# Designing an antibody Fv against the Bdm homolog

This site on the Protein bdm homolog of Escherichia coli O157:H7 mixes acidic side chains with nonpolar helix surface and a short loop. A binder has to cover the nonpolar parts while giving the carboxylates and exposed backbone new partners for the water they lose. The structures and outcomes here are computed predictions, plausible but never checked by measurement.

Target: MFTYYQAENSTAEPALVNAIEQGLRAEHGVVTEDDILMELTKWVEASDNDILSDIYQQTINYVVSGQHPTL

Starting Fv: VH: QVQLQQSGPRLVRPSQTLSLTCAISGDSVTKSGVQWSWIRQSPSRGLEWLGRTQYKSRWYNKYAVSVESRITVNPDTSRNQFTLQLNSVTPEDTALYYCARLVIPYRNDNDENYWGQGTLVTVSS VL: QSALTQPASVSGSPGQSITISCTGTSSKKILPIFVHWYQQHPDKAPKVLLYEVSKRASGVSSRFSGSKSGNTASLTISGLQAEDQADYHCQSLDANLHTVFGGGTKLTVL

Folding the sequences together gives this model.
């Protein structure tokens, strides 16, 4: 689901969280907010692509701020 | 086994630059997934993270907001070390300084955090 | 002021259990899943006890356990021993992935 685009934090974050959740659910069955934050942090720390790293960082901020619907 | 050996002056005058070196053995400063950090400890502030450098195809640095205008952390690949430079020091920068190898998040069970021995730096005229 | 709040001191007798808390402040968001606990004896560098809330570092006794609830992480030491007398520090990451530490807790074993 897309909302209007403004900077990096308006449309990519929900889609990325949903994708991570789907992947983790397929692998582990149960997914928590902590699992999602762990994956995002690993992705930031592994990335050498500034655009992707920035998207991952903004997605962490999105999750931590409580903007994502309850998992 | 990873070891971090610190060196540098123990007395620095106010307004000067504090410079410390952390030499690494048993690992490379370019090791993937590792953050090479400086942390200091004082009775009044406890442990305080100052900043880090990390290699991911190129060098990435992050600094604590409290010191970001005065700090530089520099890697040195040829000597397998990293340095702290803290400019314009005051007596409030007096502390026990540590370098550390931090792996956050952990890559595997063998990637533990390692700390240098500590260097007590006094900032005084 | 520390981004993570710990009690300044805790005490217990040999054989008892104690718990040390580590709570993020409302003004600085932290990632509780990255809480690490360090033990520091006098004149020594901190040594990691627990990482990622509850995972014990190599060689650490099962008397040390960790948990979290909401914005608070806890270190529990069961069966207190004299050697447990030390300073204990919590560490985490804030939302910008900066490392943050608690103010430290001095544990006294009576």
């Amino acid at each position: 689901m897309f909302t209007y685009y403004q900077a990096e934090n308006s449309t990519a974050e929900p889609a990325l969280v949903n994708a991570i959740e789907q992947g983790l659910r397929a692998e582990h069955g149960v997914v928590t907010e902590d699992d999602i934050l762990m994956e995002l942090t690993k992705w930031v720390e592994a990335s050498d692509n500034d655009i992707l790293s920035d998207i991952y960082q903004q997605t962490i901020n999105y999750v931590v701020s409580g903007q994502h619907p309850t998992l | 086994q990873v070891q971090l050996q610190q060196s540098g002056p123990r007395l620095v005058r106010p307004s000067q630059t504090l410079s410390l070196t952390c030499a690494i053995s048993g690992d490379s400063v370019t090791k993937s997934g590792v953050q090479w950090s400086w942390i200091r400890q004082s009775p009044s502030r406890g442990l305080e993270w100052l900043g880090r450098t990390q290699y991911k195809s190129r060098w990435y640095n992050k600094y604590a907001v409290s010191v970001e205008s005065r700090i530089t952390v520099n890697p040195d690949t040829s000597r397998n070390q990293f340095t702290l430079q803290l400019n314009s020091v005051t007596p409030e920068d007096t502390a026990l300084y540590y370098c550390a190898r931090l792996v956050i998040p952990y890559r595997n069970d063998n990637d533990e955090n390692y700390w240098g021995q500590g260097t007590l730096v006094t900032v005084s005229s | 002021q520390s981004a993570l709040t710990q009690p300044a001191s805790v005490s217990g007798s040999p054989g008892q259990s104690i718990t040390i808390s580590c709570t993020g402040t409302s003004s600085k968001k932290i990632l509780p899943i990255f809480v690490h606990w360090y033990q520091q004896h006098p004149d020594k560098a901190p040594k990691v006890l627990l990482y990622e809330v509850s995972k014990r570092a190599s060689g650490v006794s099962s008397r040390f356990s960790g948990s979290k609830s909401g914005n608070t992480a806890s270190l529990t030491i069961s069966g207190l021993q004299a050697e447990d007398q030390a300073d204990y520090h919590c560490q985490s990451l804030d939302a910008n992935l900066h490392t943050v530490f608690g103010g430290g807790t001095k544990l006294t074993v009576l």

HC and LC mark the binder's heavy and light chains, each numbered sequentially; unmarked residues belong to the target. Each design is compared with the template, the best design so far.

## 1. HC Lys56→Asn and LC Leu31→Ile

HC Lys56, in CDR-H2, hydrogen-bonds to the backbone of Val44 and Ser47, while LC Leu31, in CDR-L1, rests against Leu37. Together the swaps are predicted to weaken binding, and both are dropped.

The asparagine finds backbone partners from Glu45 to Ser47, and the isoleucine touches Leu37 and Ile60. However, salt bridges to Glu45 and Asp50 disappear elsewhere, which may outweigh those gains.

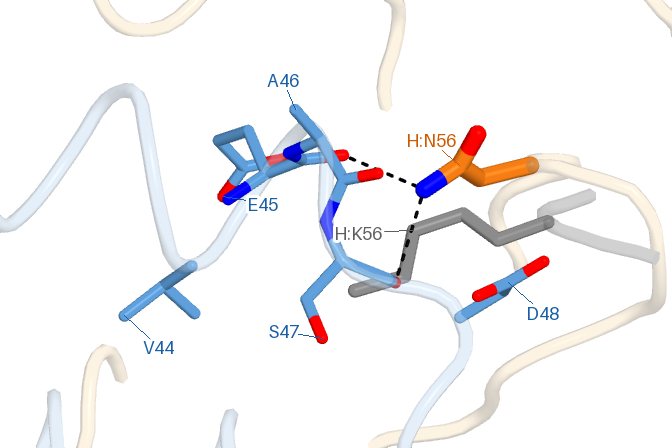
HC Lys56→Asn beside Val44 through Asp48, with the old side chain gray, the new one orange and target residues blue. In every panel, a dashed line is a polar contact in that particular model; only those that persist from model to model count as bonds in the text.

## 2. HC Ser57→Arg

HC Ser57, in CDR-H2, hydrogen-bonds to Asp48. Computed binding holds level with arginine, so serine stays.

A salt bridge to Asp48 forms, but the cost of desolvating and ordering a long charged side chain may cancel its benefit.

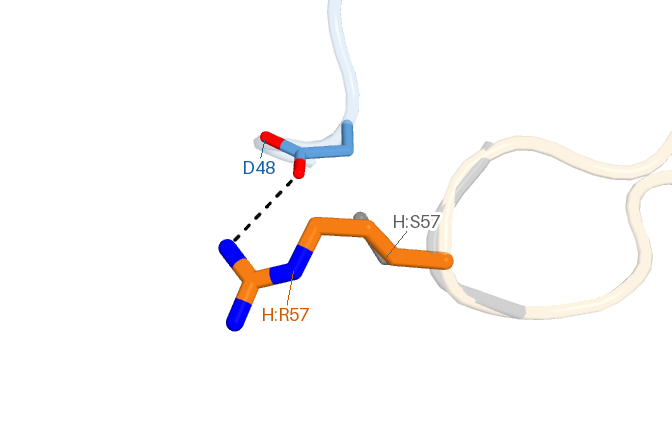
HC Ser57→Arg beside Asp48.

## 3. HC Arg58→Tyr and LC Ile33→Tyr

HC Arg58 forms a salt bridge with Asp50, and LC Ile33, in CDR-L1, lies against Asp34, Leu37 and Met38. The modelled interface deteriorates, and the template stands.

HC Tyr58 only grazes Asp48, LC Tyr33 keeps just Met38, and Glu45 loses polar partners. Lost charge pairing is a likely cause, though the swaps cannot be separated.

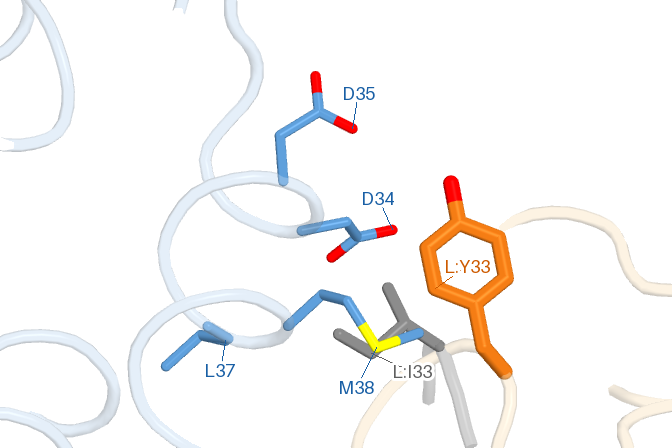
LC Ile33→Tyr beside Asp34, Asp35, Leu37 and Met38.

## 4. HC Lys56→His and LC Ile33→Phe

Rings replace the lysine that bonds to the Val44 and Ser47 backbone and the isoleucine that covers Asp34, Leu37 and Met38. By the model, this design is far less likely to bind, and it is discarded.

No reliable pose emerges, so contacts cannot explain the result.

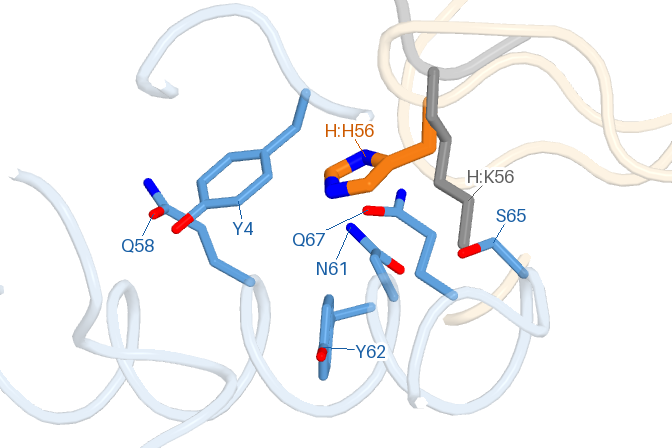
HC Lys56→His, with the template laid onto the new pose, near Tyr4, Gln58, Asn61, Tyr62, Ser65 and Gln67.

## 5. LC Lys29→Phe

LC Lys29, in CDR-L1, leans on Val64. The modelled interaction stays about as strong, and lysine is retained.

The ring hardly reaches Val64, but neighbouring LC Lys28 takes up contact with Val64 and Ser65, perhaps compensating.

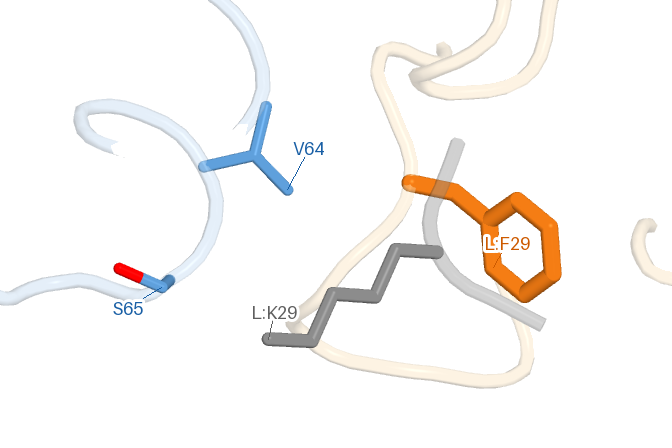
LC Lys29→Phe beside Val64 and Ser65.

## 6. HC Gln54→Arg

HC Gln54, in CDR-H2, only brushes Glu45. Computed binding goes up, and this design becomes the template.

Arginine forms a salt bridge with Glu45 and a hydrogen bond to its backbone. Its reach and charge probably more than repay the hydrogen bonds lost from HC Gln35 to Glu45 and from HC Lys56 to Val44.

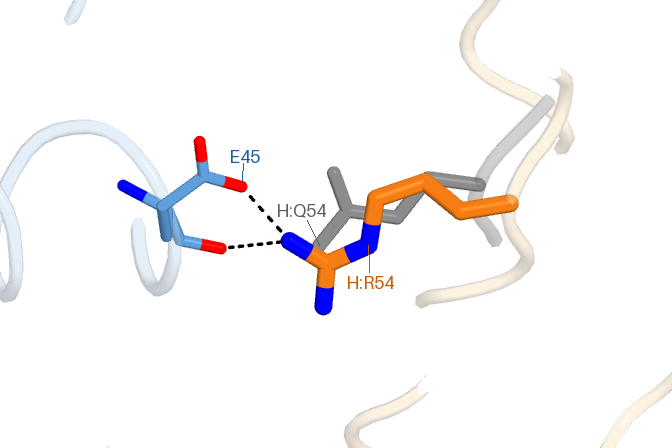
HC Gln54→Arg beside Glu45.

## 7. LC Lys29→Gly and LC Ile33→Phe

LC Lys29 contacts Val64, while LC Ile33 covers Asp34, Leu37 and Met38. The modelled interaction gets weaker, so the pair is set aside.

Phenylalanine keeps the isoleucine's partners, but glycine nearly loses Val64. Removing that side chain may both uncover the valine and loosen the loop.

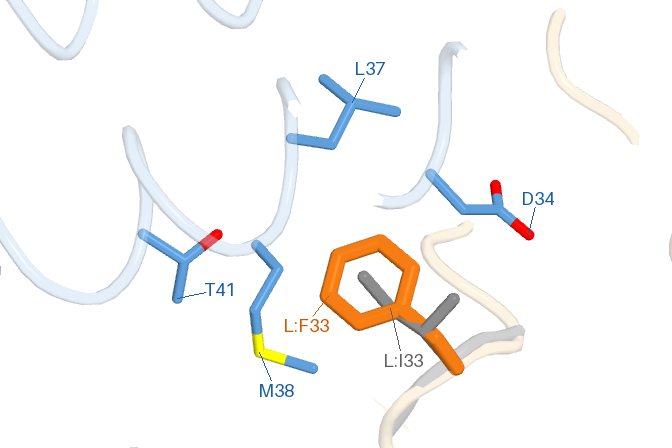
LC Ile33→Phe beside Asp34, Leu37, Met38 and Thr41.

## 8. LC Ile33→Val

This swap trims one carbon from the side chain on Asp34, Leu37 and Met38. Predicted binding scarcely moves, and the template is unchanged.

Valine gives up Leu37 but holds Asp34 and Met38, suggesting that this position need not reach Leu37.

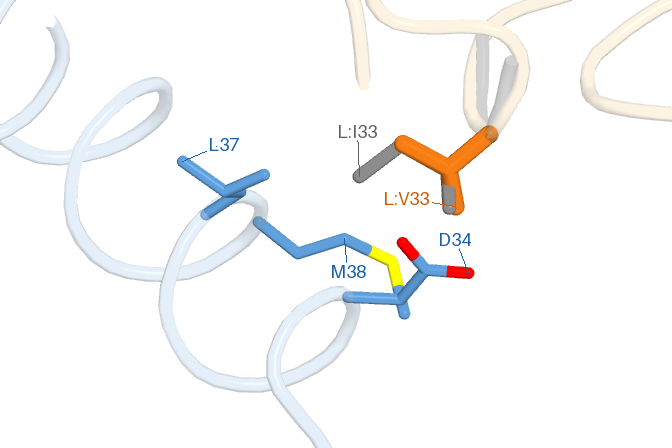
LC Ile33→Val beside Asp34, Leu37 and Met38.

## 9. LC Ala95→Ser

LC Ala95, in CDR-L3, touches Val64 and makes a backbone hydrogen bond to Gln57. The design is about as likely to bind, by the model, and alanine remains.

Serine preserves both contacts, and its hydroxyl apparently adds little to a bond made by the main chain.

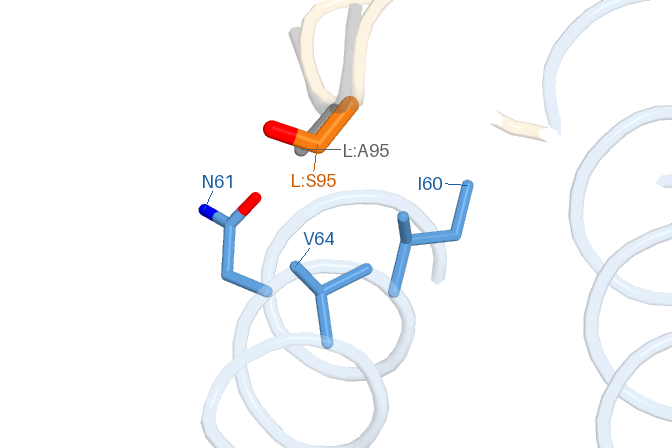
LC Ala95→Ser beside Ile60, Asn61 and Val64.

## 10. LC Ile33→Phe

The isoleucine on Asp34, Leu37 and Met38 now becomes phenylalanine with no accompanying swap. The modelled interface improves slightly, and LC Phe33 joins the template.

Here the ring contacts only Met38, and HC Arg52 loses its salt bridge to Glu45. Aromatic rings often pair well with methionine, but the contacts do not clearly explain the gain. The result does point to the glycine as the liability in design 7.

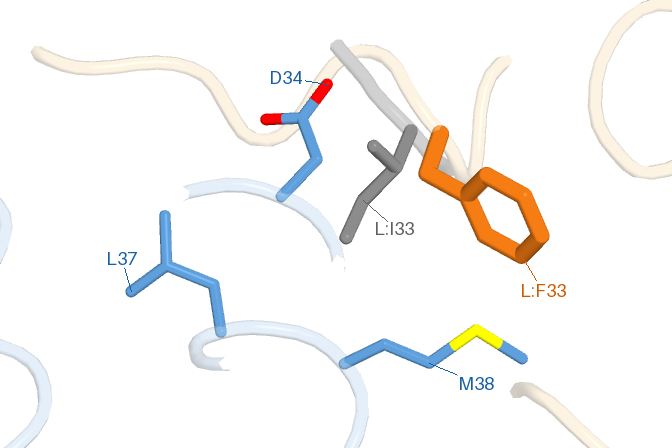
LC Ile33→Phe beside Asp34, Leu37 and Met38.

## 11. HC Tyr106→Lys

HC Tyr106, in CDR-H3, lies against Lys42 and Glu45 and hydrogen-bonds to the Ala46 backbone. Computed binding is essentially unchanged, so tyrosine stays.

The new lysine merely skims Lys42, and bonds to Asp48 are lost. A new salt bridge from HC Arg107 to Glu39 may offset this.

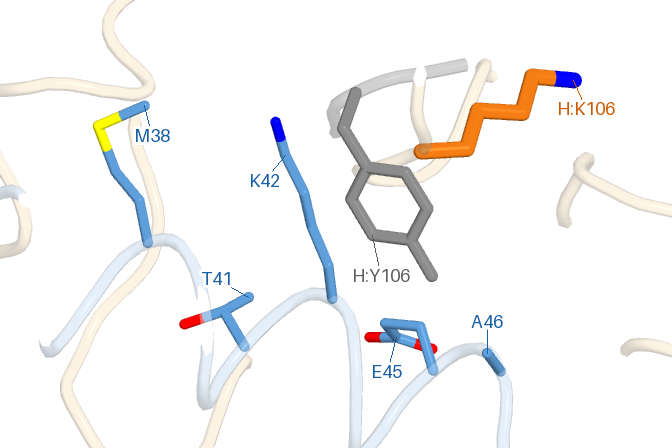
HC Tyr106→Lys beside Met38, Thr41, Lys42, Glu45 and Ala46.

## 12. HC Tyr60→Arg and LC Ala95→Ser

HC Tyr60, in CDR-H2, hydrogen-bonds to Asp50 and the Asp48 backbone; LC Ala95 meets Gln57 and Val64. The pair has little predicted effect and is not kept.

Arginine retains the backbone bond and forms a salt bridge with Asp50, while serine mimics alanine. HC Arg54 loses its bond to the Glu45 backbone, possibly cancelling the gain.

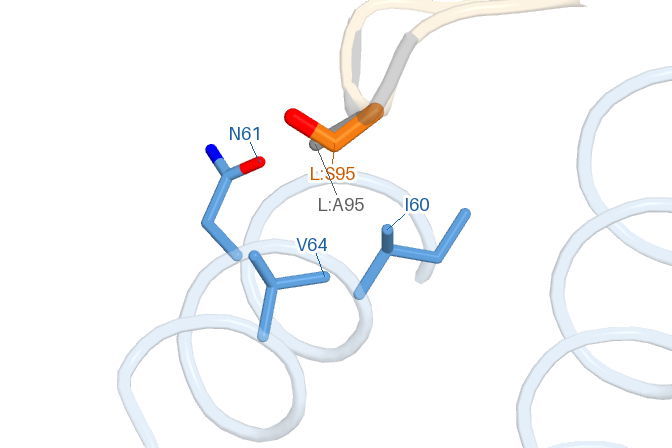
LC Ala95→Ser beside Ile60, Asn61 and Val64.

## 13. HC Lys56→His

HC Lys56 sits against Ser47 and bonds to the backbone there and at Val44. Histidine alone is predicted to weaken binding sharply, and lysine is kept.

The ring engages Ala46 and Asp48, while HC Ser57 and HC Tyr60 lose their hydrogen bonds to Asp48. Taken with designs 1 and 4, this suggests that shorter, largely neutral side chains cannot replace lysine's reach and charge.

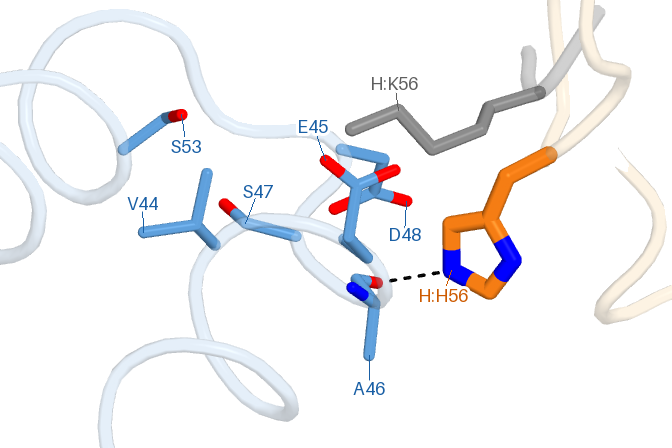
HC Lys56→His beside Val44 through Asp48 and Ser53.

## 14. HC Gln35→Tyr and LC Phe34→Leu

HC Gln35, in CDR-H1, now has no stable target contact, and LC Phe34, in CDR-L1, covers Met38 and Thr41. The modelled interface is neither better nor worse, and the template stands.

Tyrosine touches and hydrogen-bonds to Glu45, whereas leucine loses Met38 and hardly meets Thr41. Gain and loss may balance.

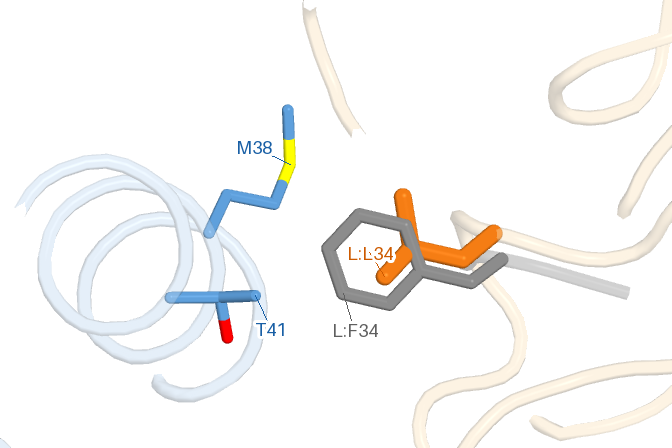
LC Phe34→Leu beside Met38 and Thr41.

## 15. HC Lys31→Asn and HC Tyr60→Arg

HC Lys31, in CDR-H1, makes no lasting contact, while HC Tyr60 bonds to Asp50 and the Asp48 backbone. The modelled interaction gets slightly stronger, and both swaps enter the template.

Arginine again pairs with Asp50, and asparagine finds no regular partner. The salt bridge may help, but it also forms in design 12 without a net gain, so neither swap earns the credit alone.

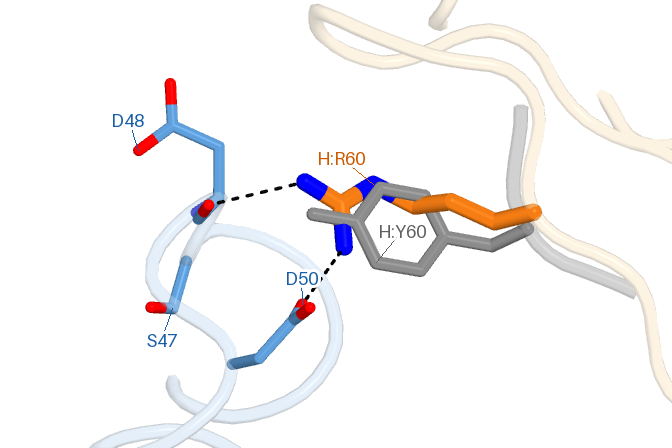
HC Tyr60→Arg beside Ser47, Asp48 and Asp50.

## 16. HC Tyr106→Trp and LC Phe33→His

In this template, HC Tyr106 touches Lys42, and LC Phe33 spans Asp34, Leu37 and Met38. Computed binding stays level, and neither swap is carried forward.

Tryptophan extends onto Glu45 and Ala46 while histidine lets go of Leu37, plausibly an even trade.

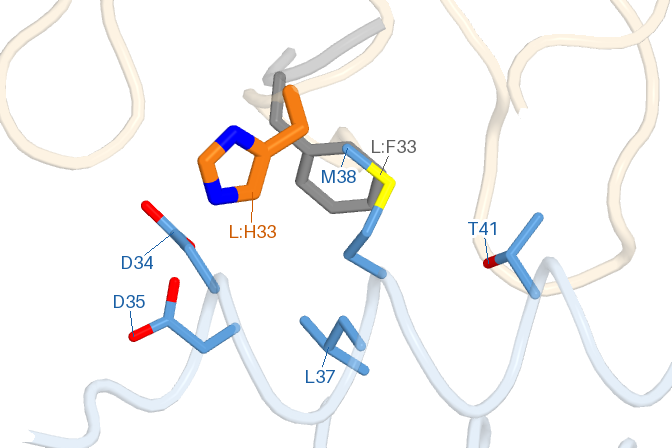
LC Phe33→His beside Asp34, Asp35, Leu37, Met38 and Thr41.

## 17. HC Asn108→Ser

HC Asn108, in CDR-H3, has no consistent partner on the target. The model finds binding about equally likely, so asparagine stays.

Serine has no such partner either, which probably explains the indifference.

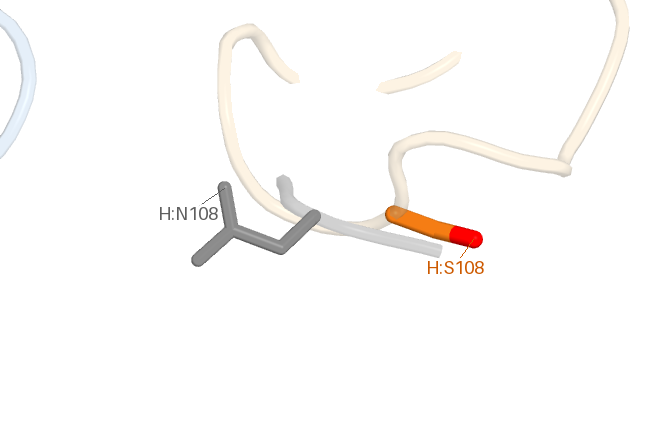
HC Asn108→Ser, with no target residue close enough to draw.

## What this target wants

The best design overall is design 15, which carries HC Lys31→Asn, HC Gln54→Arg, HC Tyr60→Arg and LC Ile33→Phe. By the model it is far more likely to bind than the starting Fv, although confidence in its interface is moderate.

Final Fv: VH: QVQLQQSGPRLVRPSQTLSLTCAISGDSVTNSGVQWSWIRQSPSRGLEWLGRTRYKSRWRNKYAVSVESRITVNPDTSRNQFTLQLNSVTPEDTALYYCARLVIPYRNDNDENYWGQGTLVTVSS VL: QSALTQPASVSGSPGQSITISCTGTSSKKILPFFVHWYQQHPDKAPKVLLYEVSKRASGVSSRFSGSKSGNTASLTISGLQAEDQADYHCQSLDANLHTVFGGGTKLTVL

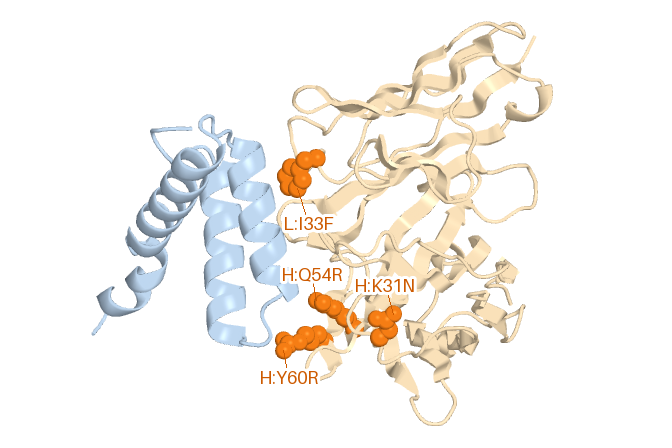
The whole final complex, with the target pale blue, the binder pale orange and side chains that differ from the start as orange spheres.

The predictions favor long, positive side chains in CDR-H2: HC Arg54 on Glu45, HC Lys56 along the backbone around Ala46, and HC Arg58 and HC Arg60 on Asp50. Placement appears to matter more than total charge, since HC Ser57 serves Asp48 about as well as arginine.

On the helices, they favor mostly nonpolar cover, with LC Phe33 over Met38, LC Leu97 on Thr41, Val44 and Ile60, and LC Lys29 and a small residue at LC 95 against Val64. LC Lys68 adds a salt bridge to Asp34, while HC 106 and HC 108 tolerate change.

The clearest swap to avoid is HC Lys56→His. Glycine at LC 29 also looks unfavorable, and asparagine at HC 56 and tyrosine at HC 58 are suspect, though each of these appears only alongside another swap.